Q: The target is a winged helix-turn-helix transcriptional regulator from Segatella, possibly just one domain of it: MEQPDLLQVKLTLHIQNEPVNEPVNEPVNERQQAILSTMKQNPSITRENLANKLDVSIATLKRELTSLRKKGYISRRGSDKNGQWIILKNQ

The starting binder is a nanobody: QVQLQESGGGLVQAGGSLRLSCKASGILLEKLLVTWYRQAPGKERELVALITPKGYIITVDSVKGRFTISRDNVQNTVYLEMNNLKPEDTAVYYCNAFDNRKNLSYWGQGTQVTVSS

The predicted pose of the binder on its target:
């Protein structure tokens, strides 16, 4: 069973049925959840090693990281090469 | 047609063991990101363990050392070996397979695991 575009489905339902004042986390797909789980266990992982472990291109990984950052799930402390990933939201 | 079927759930005493299976047809699990999720009553679904096509494994801290994910490419099946089970592990366990190249996700129907005190 293929899932529909989860972000669009969730946004539609959120607008129609959202309780007043309840915070809403934007959904993450299965690849993004794998990224978050990997970062939690290895906060120093480089983008290159993460892409390799998850079997995705570096370009795809960078787009996923941009998406996760915009959704407020991750931040990075320190430099691009020697920094650490910080998980800001639990999924 | 792609189908995932979980099996191996049931009722077990605390401290016991179960092995869950996720058998696939219509697609090769060896080429997919395969993840076990679980959902307890009243809680959100949570990731438990995953295995990538290259064999990289993540197991979340709450079950690390007790749960082991593995893959049998001949049987086209992914397993979750669960040892030293606790009542907190009670949940419906779901198998998910994600095709990174097609951005497609496949879900099984779930198998119930109930751990009694």
């Amino acid at each position: 069973m293929e899932q529909p575009d989860l972000l669009q489905v969730k946004l539609t339902l959120h607008i129609q049925n959202e309780p007043v004042n309840e915070p809403v986390n934007e959904p993450v797909n299965e690849r993004q959840q794998a990224i978050l789980s990997t970062m939690k266990q290895n906060p120093s992982i480089t983008r290159e090693n993460l892409a390799n472990k998850l079997d995705v291109s570096i370009a795809t990984l960078k787009r996923e990281l941009t998406s996760l950052r915009k959704k407020g799930y991750i931040s990075r402390r320190g430099s691009d090469k020697n920094g650490q990933w910080i998980i800001l939201k639990n999924q | 047609q792609v189908q995932l079927q979980e099996s191996g759930g049931g009722l077990v005493q605390a401290g016991g063991s179960l092995r869950l299976s996720c058998k696939a047809s219509g697609i090769l699990l060896e080429k997919l990101l395969v993840t076990w999720y679980r959902q307890a009553p009243g809680k959100e679904r949570e990731l438990v363990a995953l295995i990538t096509p290259k064999g990289y494994i993540i197991t979340v801290d709450s079950v690390k050392g007790r749960f082991t994910i593995s893959r049998d490419n001949v049987q086209n099946t992914v397993y979750l070996e669960m040892n030293n089970l606790k009542p907190e592990d009670t949940a419906v366990y779901y198998c998910n397979a994600f095709d990174n190249r097609k951005n497609l996700s496949y879900w099984g129907q779930g198998t119930q695991v109930t751990v009694s005190s």

Where do they meet?

A: Every structure and binding change here is a model's prediction, not an observation. Numbering runs sequentially along each chain, without an antibody scheme. The site covers target helix residues E30, R31, Q33, A34, S37, T38, Q41, N52, K53 and L54, plus loop residues D55 and V56. The binder's CDR3 lies mainly against target E30 and R31, its CDR2 spans target A34 to Q41 and N52 to D55, and its framework meets target E30 and Q33. Each round alters the parent, meaning the best design so far.

Q: In which direction does T59P push predicted binding?

A: Sharply downward. In CDR2, T59 hydrogen-bonds through its backbone to target Q41. Proline has no backbone NH and restricts the chain's shape, either of which could spoil that bond, though the variant cannot be placed reliably.

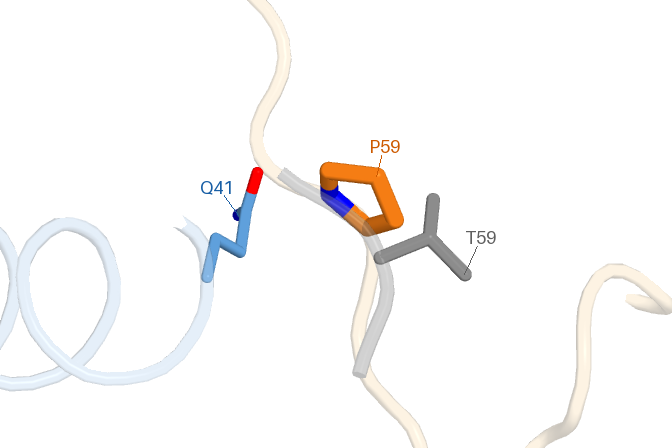
T59P near target Q41, with the old side chain gray, the new one orange and the target's residues blue. In every panel, a dashed line is a polar contact in that particular model; the text follows the consensus of the predictions, so the two can differ.

Q: If the parent acquires N100F, which way would binding move?

A: Downward, the model predicts. N100, in CDR3, hydrogen-bonds to target R31 and the backbone of L54, and rests against V56. The variant's pose is uncertain, but a phenylalanine side chain cannot make those bonds, which may explain the loss.

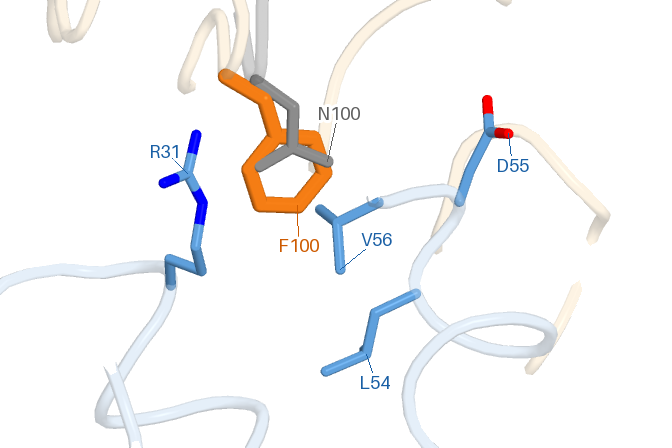
N100F beside target R31, L54, D55 and V56.

Q: Does N96E improve affinity for the target?

A: No, predicted affinity drops steeply. N96, also in CDR3, sits against target E30. No dependable pose emerges for glutamate; a longer side chain may fit poorly here, and like charges could add to the trouble.

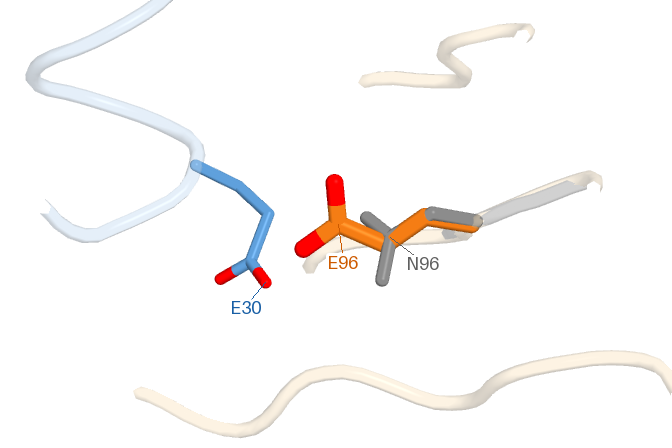
N96E laid onto the parent's pose, beside target E30.

Q: How does N100D change affinity?

A: It is predicted to lower it. Aspartate might seem a natural partner for target R31, but it gives up the amide's hydrogen-bond donor, which the backbone of target L54 may need. Without a trustworthy pose, that remains an inference.

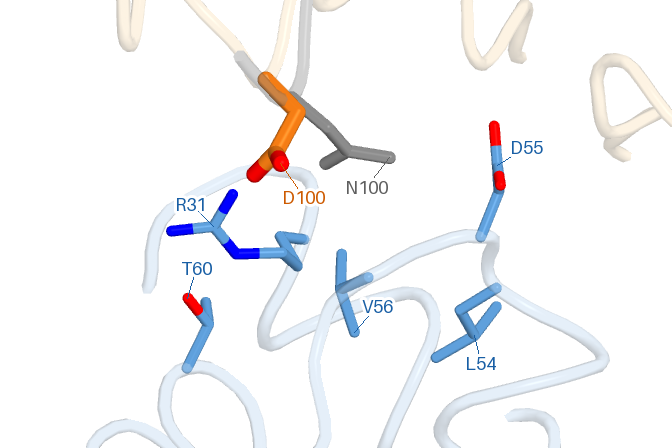
N100D laid onto the parent's pose, with target R31, L54, D55, V56 and T60.

Q: Would N100H make the binder better?

A: Probably, yes, and it becomes the parent. Histidine keeps the hydrogen bonds to target R31 and the L54 backbone, still touches V56, and adds packing against R31. Its ring can both donate and accept hydrogen bonds, so it seems to supply extra surface while preserving asparagine's polar role.

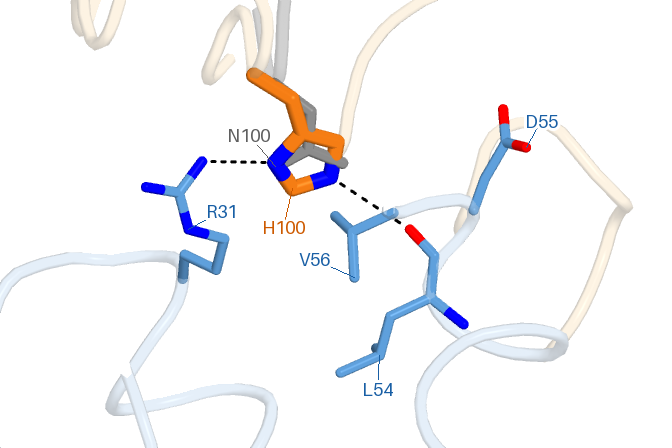
N100H among target R31, L54, D55 and V56.

Q: Which way does S105Q push binding?

A: Far downward, by prediction. S105, in CDR3, hydrogen-bonds to target E30. Glutamine can donate such a bond too, but may be too long for the gap; the model gives no firm placement to check this against.

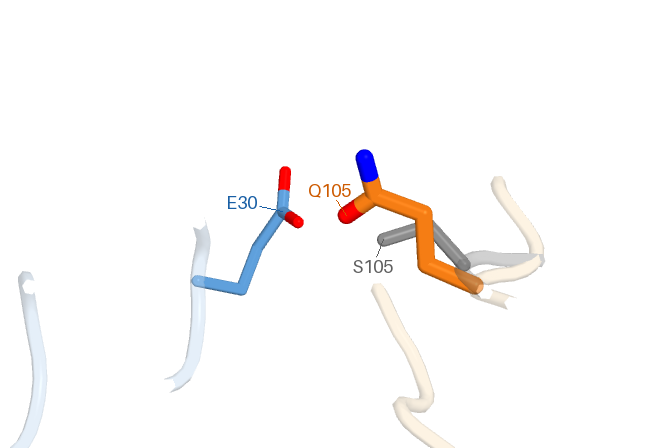
S105Q overlaid on the parent's pose, near target E30.

Q: Suppose the parent takes S105T instead. Where would binding go?

A: Downward, according to the model. Threonine keeps the hydrogen bond to target E30 and also presses against it, while binder Y37 loses its packing there. Even an added methyl group may crowd this spot.

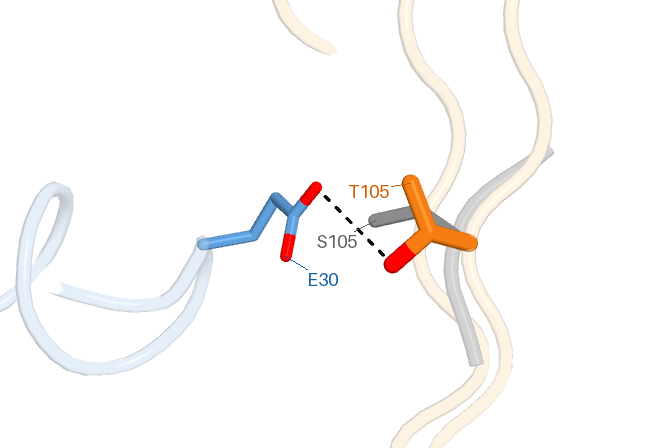
S105T next to target E30.

Q: Does F98M improve affinity?

A: No, computed affinity is about steady, so F98 stays. This CDR3 ring lies against target E30 and R31, whereas methionine keeps only R31, and binder Y37 loses its hydrogen bond to target Q33. A flexible, nonpolar chain appears to be an adequate substitute.

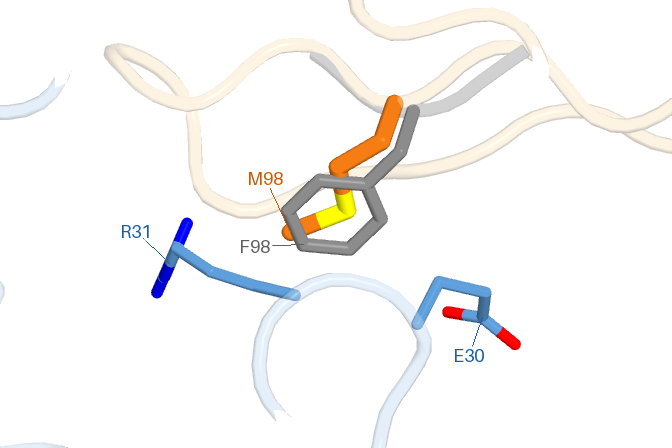
F98M with target E30 and R31.

Q: What does I58N do to affinity?

A: It raises predicted affinity, and joins N100H in the parent. I58, in CDR2, leans on target T38 and Q41. Asparagine hydrogen-bonds to both, and to the side chain and backbone of target S37, while packing against S37 and Q41. Binder L47 also gains contact with target S37, although binder Y37 loses its bond to target Q33. An amide apparently suits this polar helix face better than a hydrocarbon does.

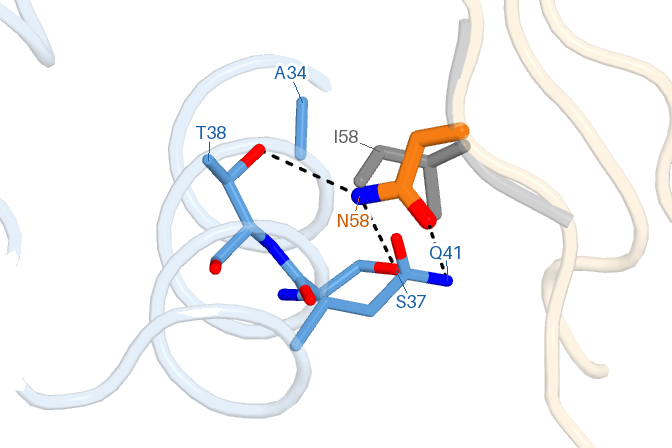
I58N facing target A34, S37, T38 and Q41.

Q: Would N96K make for a better binder?

A: Probably not; it looks far worse. Lysine could in principle pair with target E30, which N96 touches, yet the complex has no convincing pose. Opposite charge seems unable to make up for a poor fit.

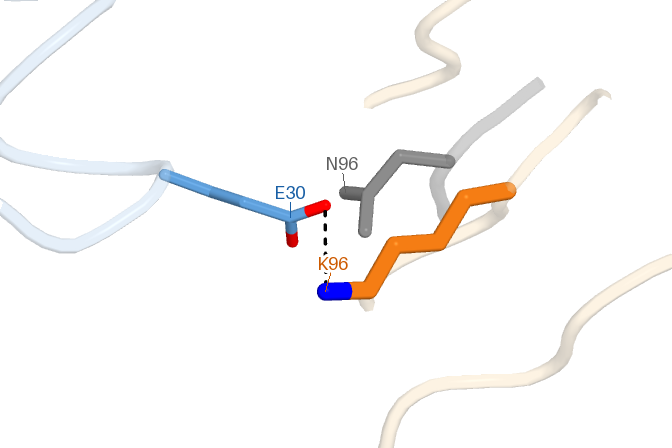
N96K beside target E30.

Q: In which direction does F98I move binding?

A: Strongly downward in the prediction. Isoleucine still touches target E30 and R31, so its own contacts do not explain the drop. Farther off, binder K54 loses its packing and salt bridge with target D55, and binder N58 its bond to target T38. Branching near the backbone, absent in phenylalanine and methionine, may shift how the binder sits.

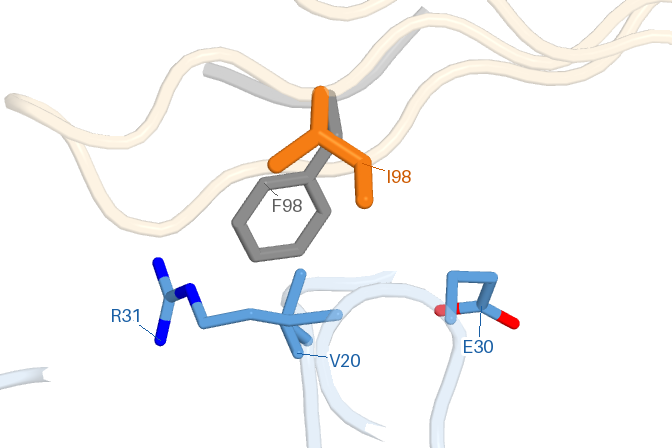
F98I with the parent laid onto the new pose, showing target V20, E30 and R31.

Q: If the parent acquires Y56H, which way would binding go?

A: Downward, as modelled. Y56, in CDR2, rests on target T38 and K53. Histidine leaves T38, packs against target N52 and K53, and hydrogen-bonds to their backbones and to D55. Elsewhere, binder Y37, T52 and N96 gain contacts with target Q33, D55 and E30, respectively. But binder T52 and K54 lose their bonds to target K53 and N52, and binder P53 comes off target D55. The new contacts seem not to repay those displaced.

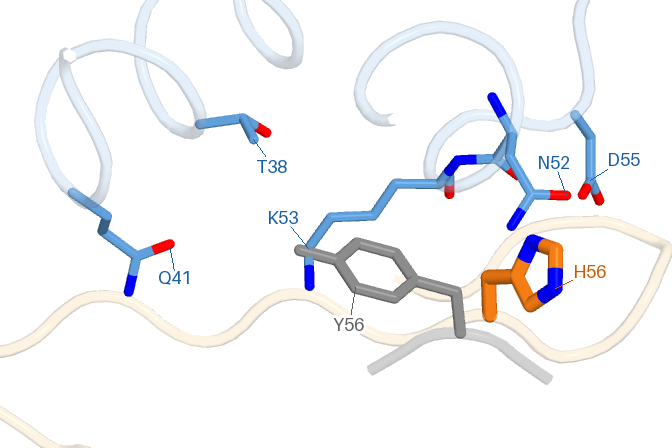
Y56H amid target T38, Q41, N52, K53 and D55.

Q: Is affinity improved by L33Y?

A: No, it is expected to fall a long way. Binder L33, in CDR1, only grazes target E30, R31 and A34. Tyrosine yields no reliable pose, so the cause is unclear; leucine may help support the binder's own loops.

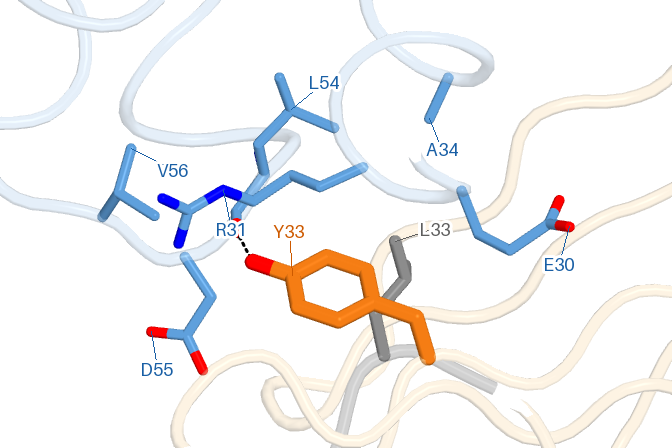
L33Y with target E30, R31, A34, L54, D55 and V56.

Q: How does N96L affect affinity?

A: It greatly lowers computed affinity. Leucine touches target E30 as asparagine does, and new hydrogen bonds link binder Y37 to target E30 and the binder's H100 backbone to target R31. However, target E30 loses its bond from binder S105 and its packing with binder W107, while Y37 stops packing against target Q33. A bulkier, nonpolar group seems to disturb the arrangement around the glutamate.

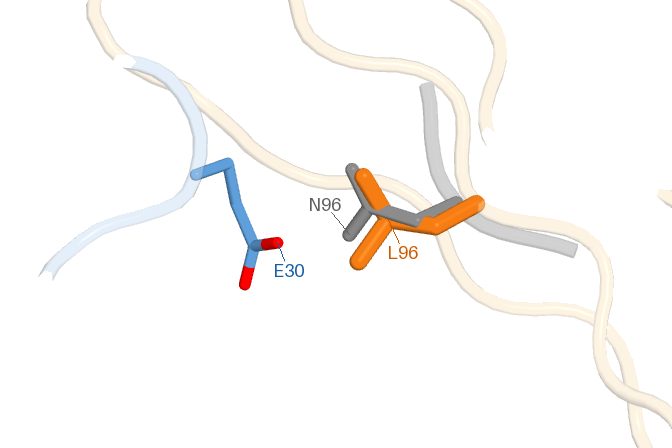
N96L next to target E30.

Q: Would L33N improve the binder?

A: Probably not; it looks much worse, and its placement is unresolved. Leucine's faint contact with target E30, R31 and A34 hardly accounts for that. Since tyrosine also fares badly, a structural role for this nonpolar side chain is plausible.

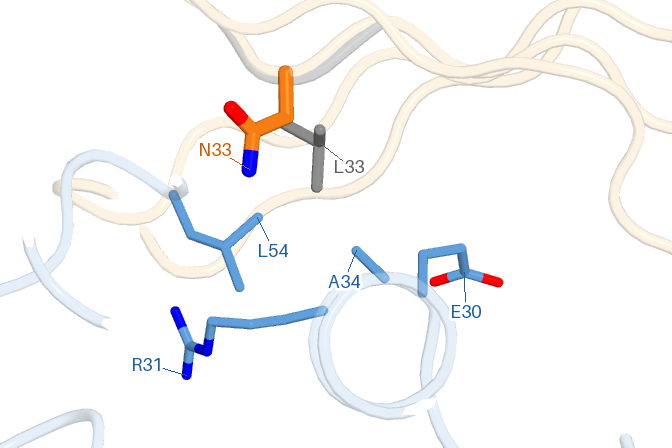
L33N laid onto the parent's pose, with target E30, R31, A34 and L54.

Q: Where does N96H push binding?

A: Steeply downward, the model suggests, with no settled pose. Acidic, basic, aliphatic and aromatic replacements all do badly, which implies that the space beside target E30 suits asparagine's compact amide.

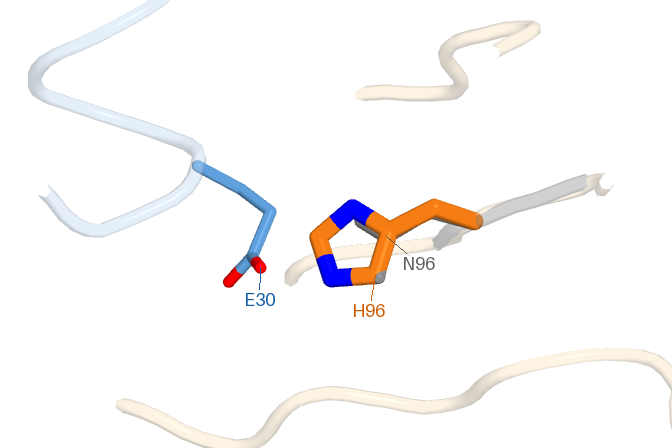
N96H overlaid on the parent's pose, beside target E30.

Q: Suppose the parent acquires T52A. How would binding move?

A: Strongly upward, by prediction, and the change is carried forward. T52, in CDR2, hydrogen-bonds to the backbone of target K53 and touches L54. Alanine keeps only the L54 contact. Binder Y56 now packs against target L54 and hydrogen-bonds to target T38, while binder N58 loses its bond to T38. The smaller residue may let the tyrosine settle closer, outweighing the bonds given up.

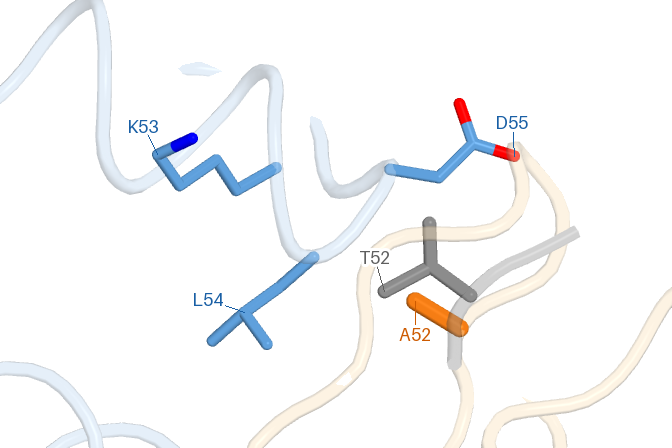
T52A beside target K53, L54 and D55.

Q: Does Y56W improve affinity?

A: No, predicted affinity holds roughly level, and the parent keeps Y56. Tryptophan covers the same target residues, T38, K53 and L54, without the hydrogen bond to T38. Binder N58 regains that bond but loses its packing and backbone bond with target S37. Binder Y37 and D61 gain bonds to target Q33 and Q41, respectively. The exchanges appear to cancel.

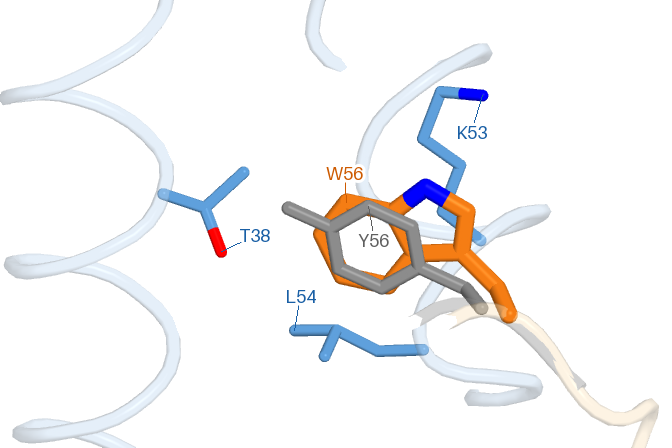
Y56W with target T38, K53 and L54.

Q: Which design comes out best overall?

A: The one carrying T52A/I58N/N100H, which has a confidently modelled interface and is predicted to be far better than the start: QVQLQESGGGLVQAGGSLRLSCKASGILLEKLLVTWYRQAPGKERELVALIAPKGYINTVDSVKGRFTISRDNVQNTVYLEMNNLKPEDTAVYYCNAFDHRKNLSYWGQGTQVTVSS

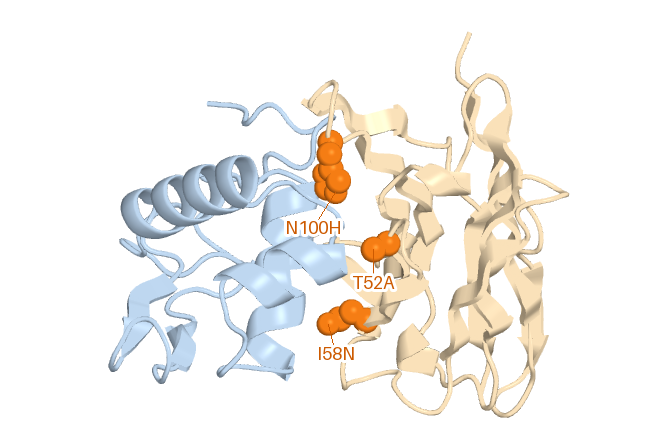
The whole final complex, with the target pale blue, the binder pale orange and the T52A/I58N/N100H side chains as orange spheres.

Q: What does this target want from a binder?

A: Around target E30, the predictions favor compact polar side chains, binder N96 and S105, flanked by framework Y37 and W107. At target R31 and the L54 backbone, they favor a residue at binder position 100 that can donate, accept and pack, as histidine does. Position 98 takes phenylalanine or methionine.

In CDR2, they favor an amide at 58 facing target S37 and Q41, a small residue at 52, and a large aromatic at 56 over target T38, K53 and L54. The best model also keeps binder K54 paired with target D55, and the backbone of binder T59 bonded to target Q41.

They argue against proline at binder position 59, extra bulk at 96 or 105, isoleucine at 98, histidine at 56, and phenylalanine or aspartate at 100. They also favor leaving binder L33 in place, however little of the target it touches.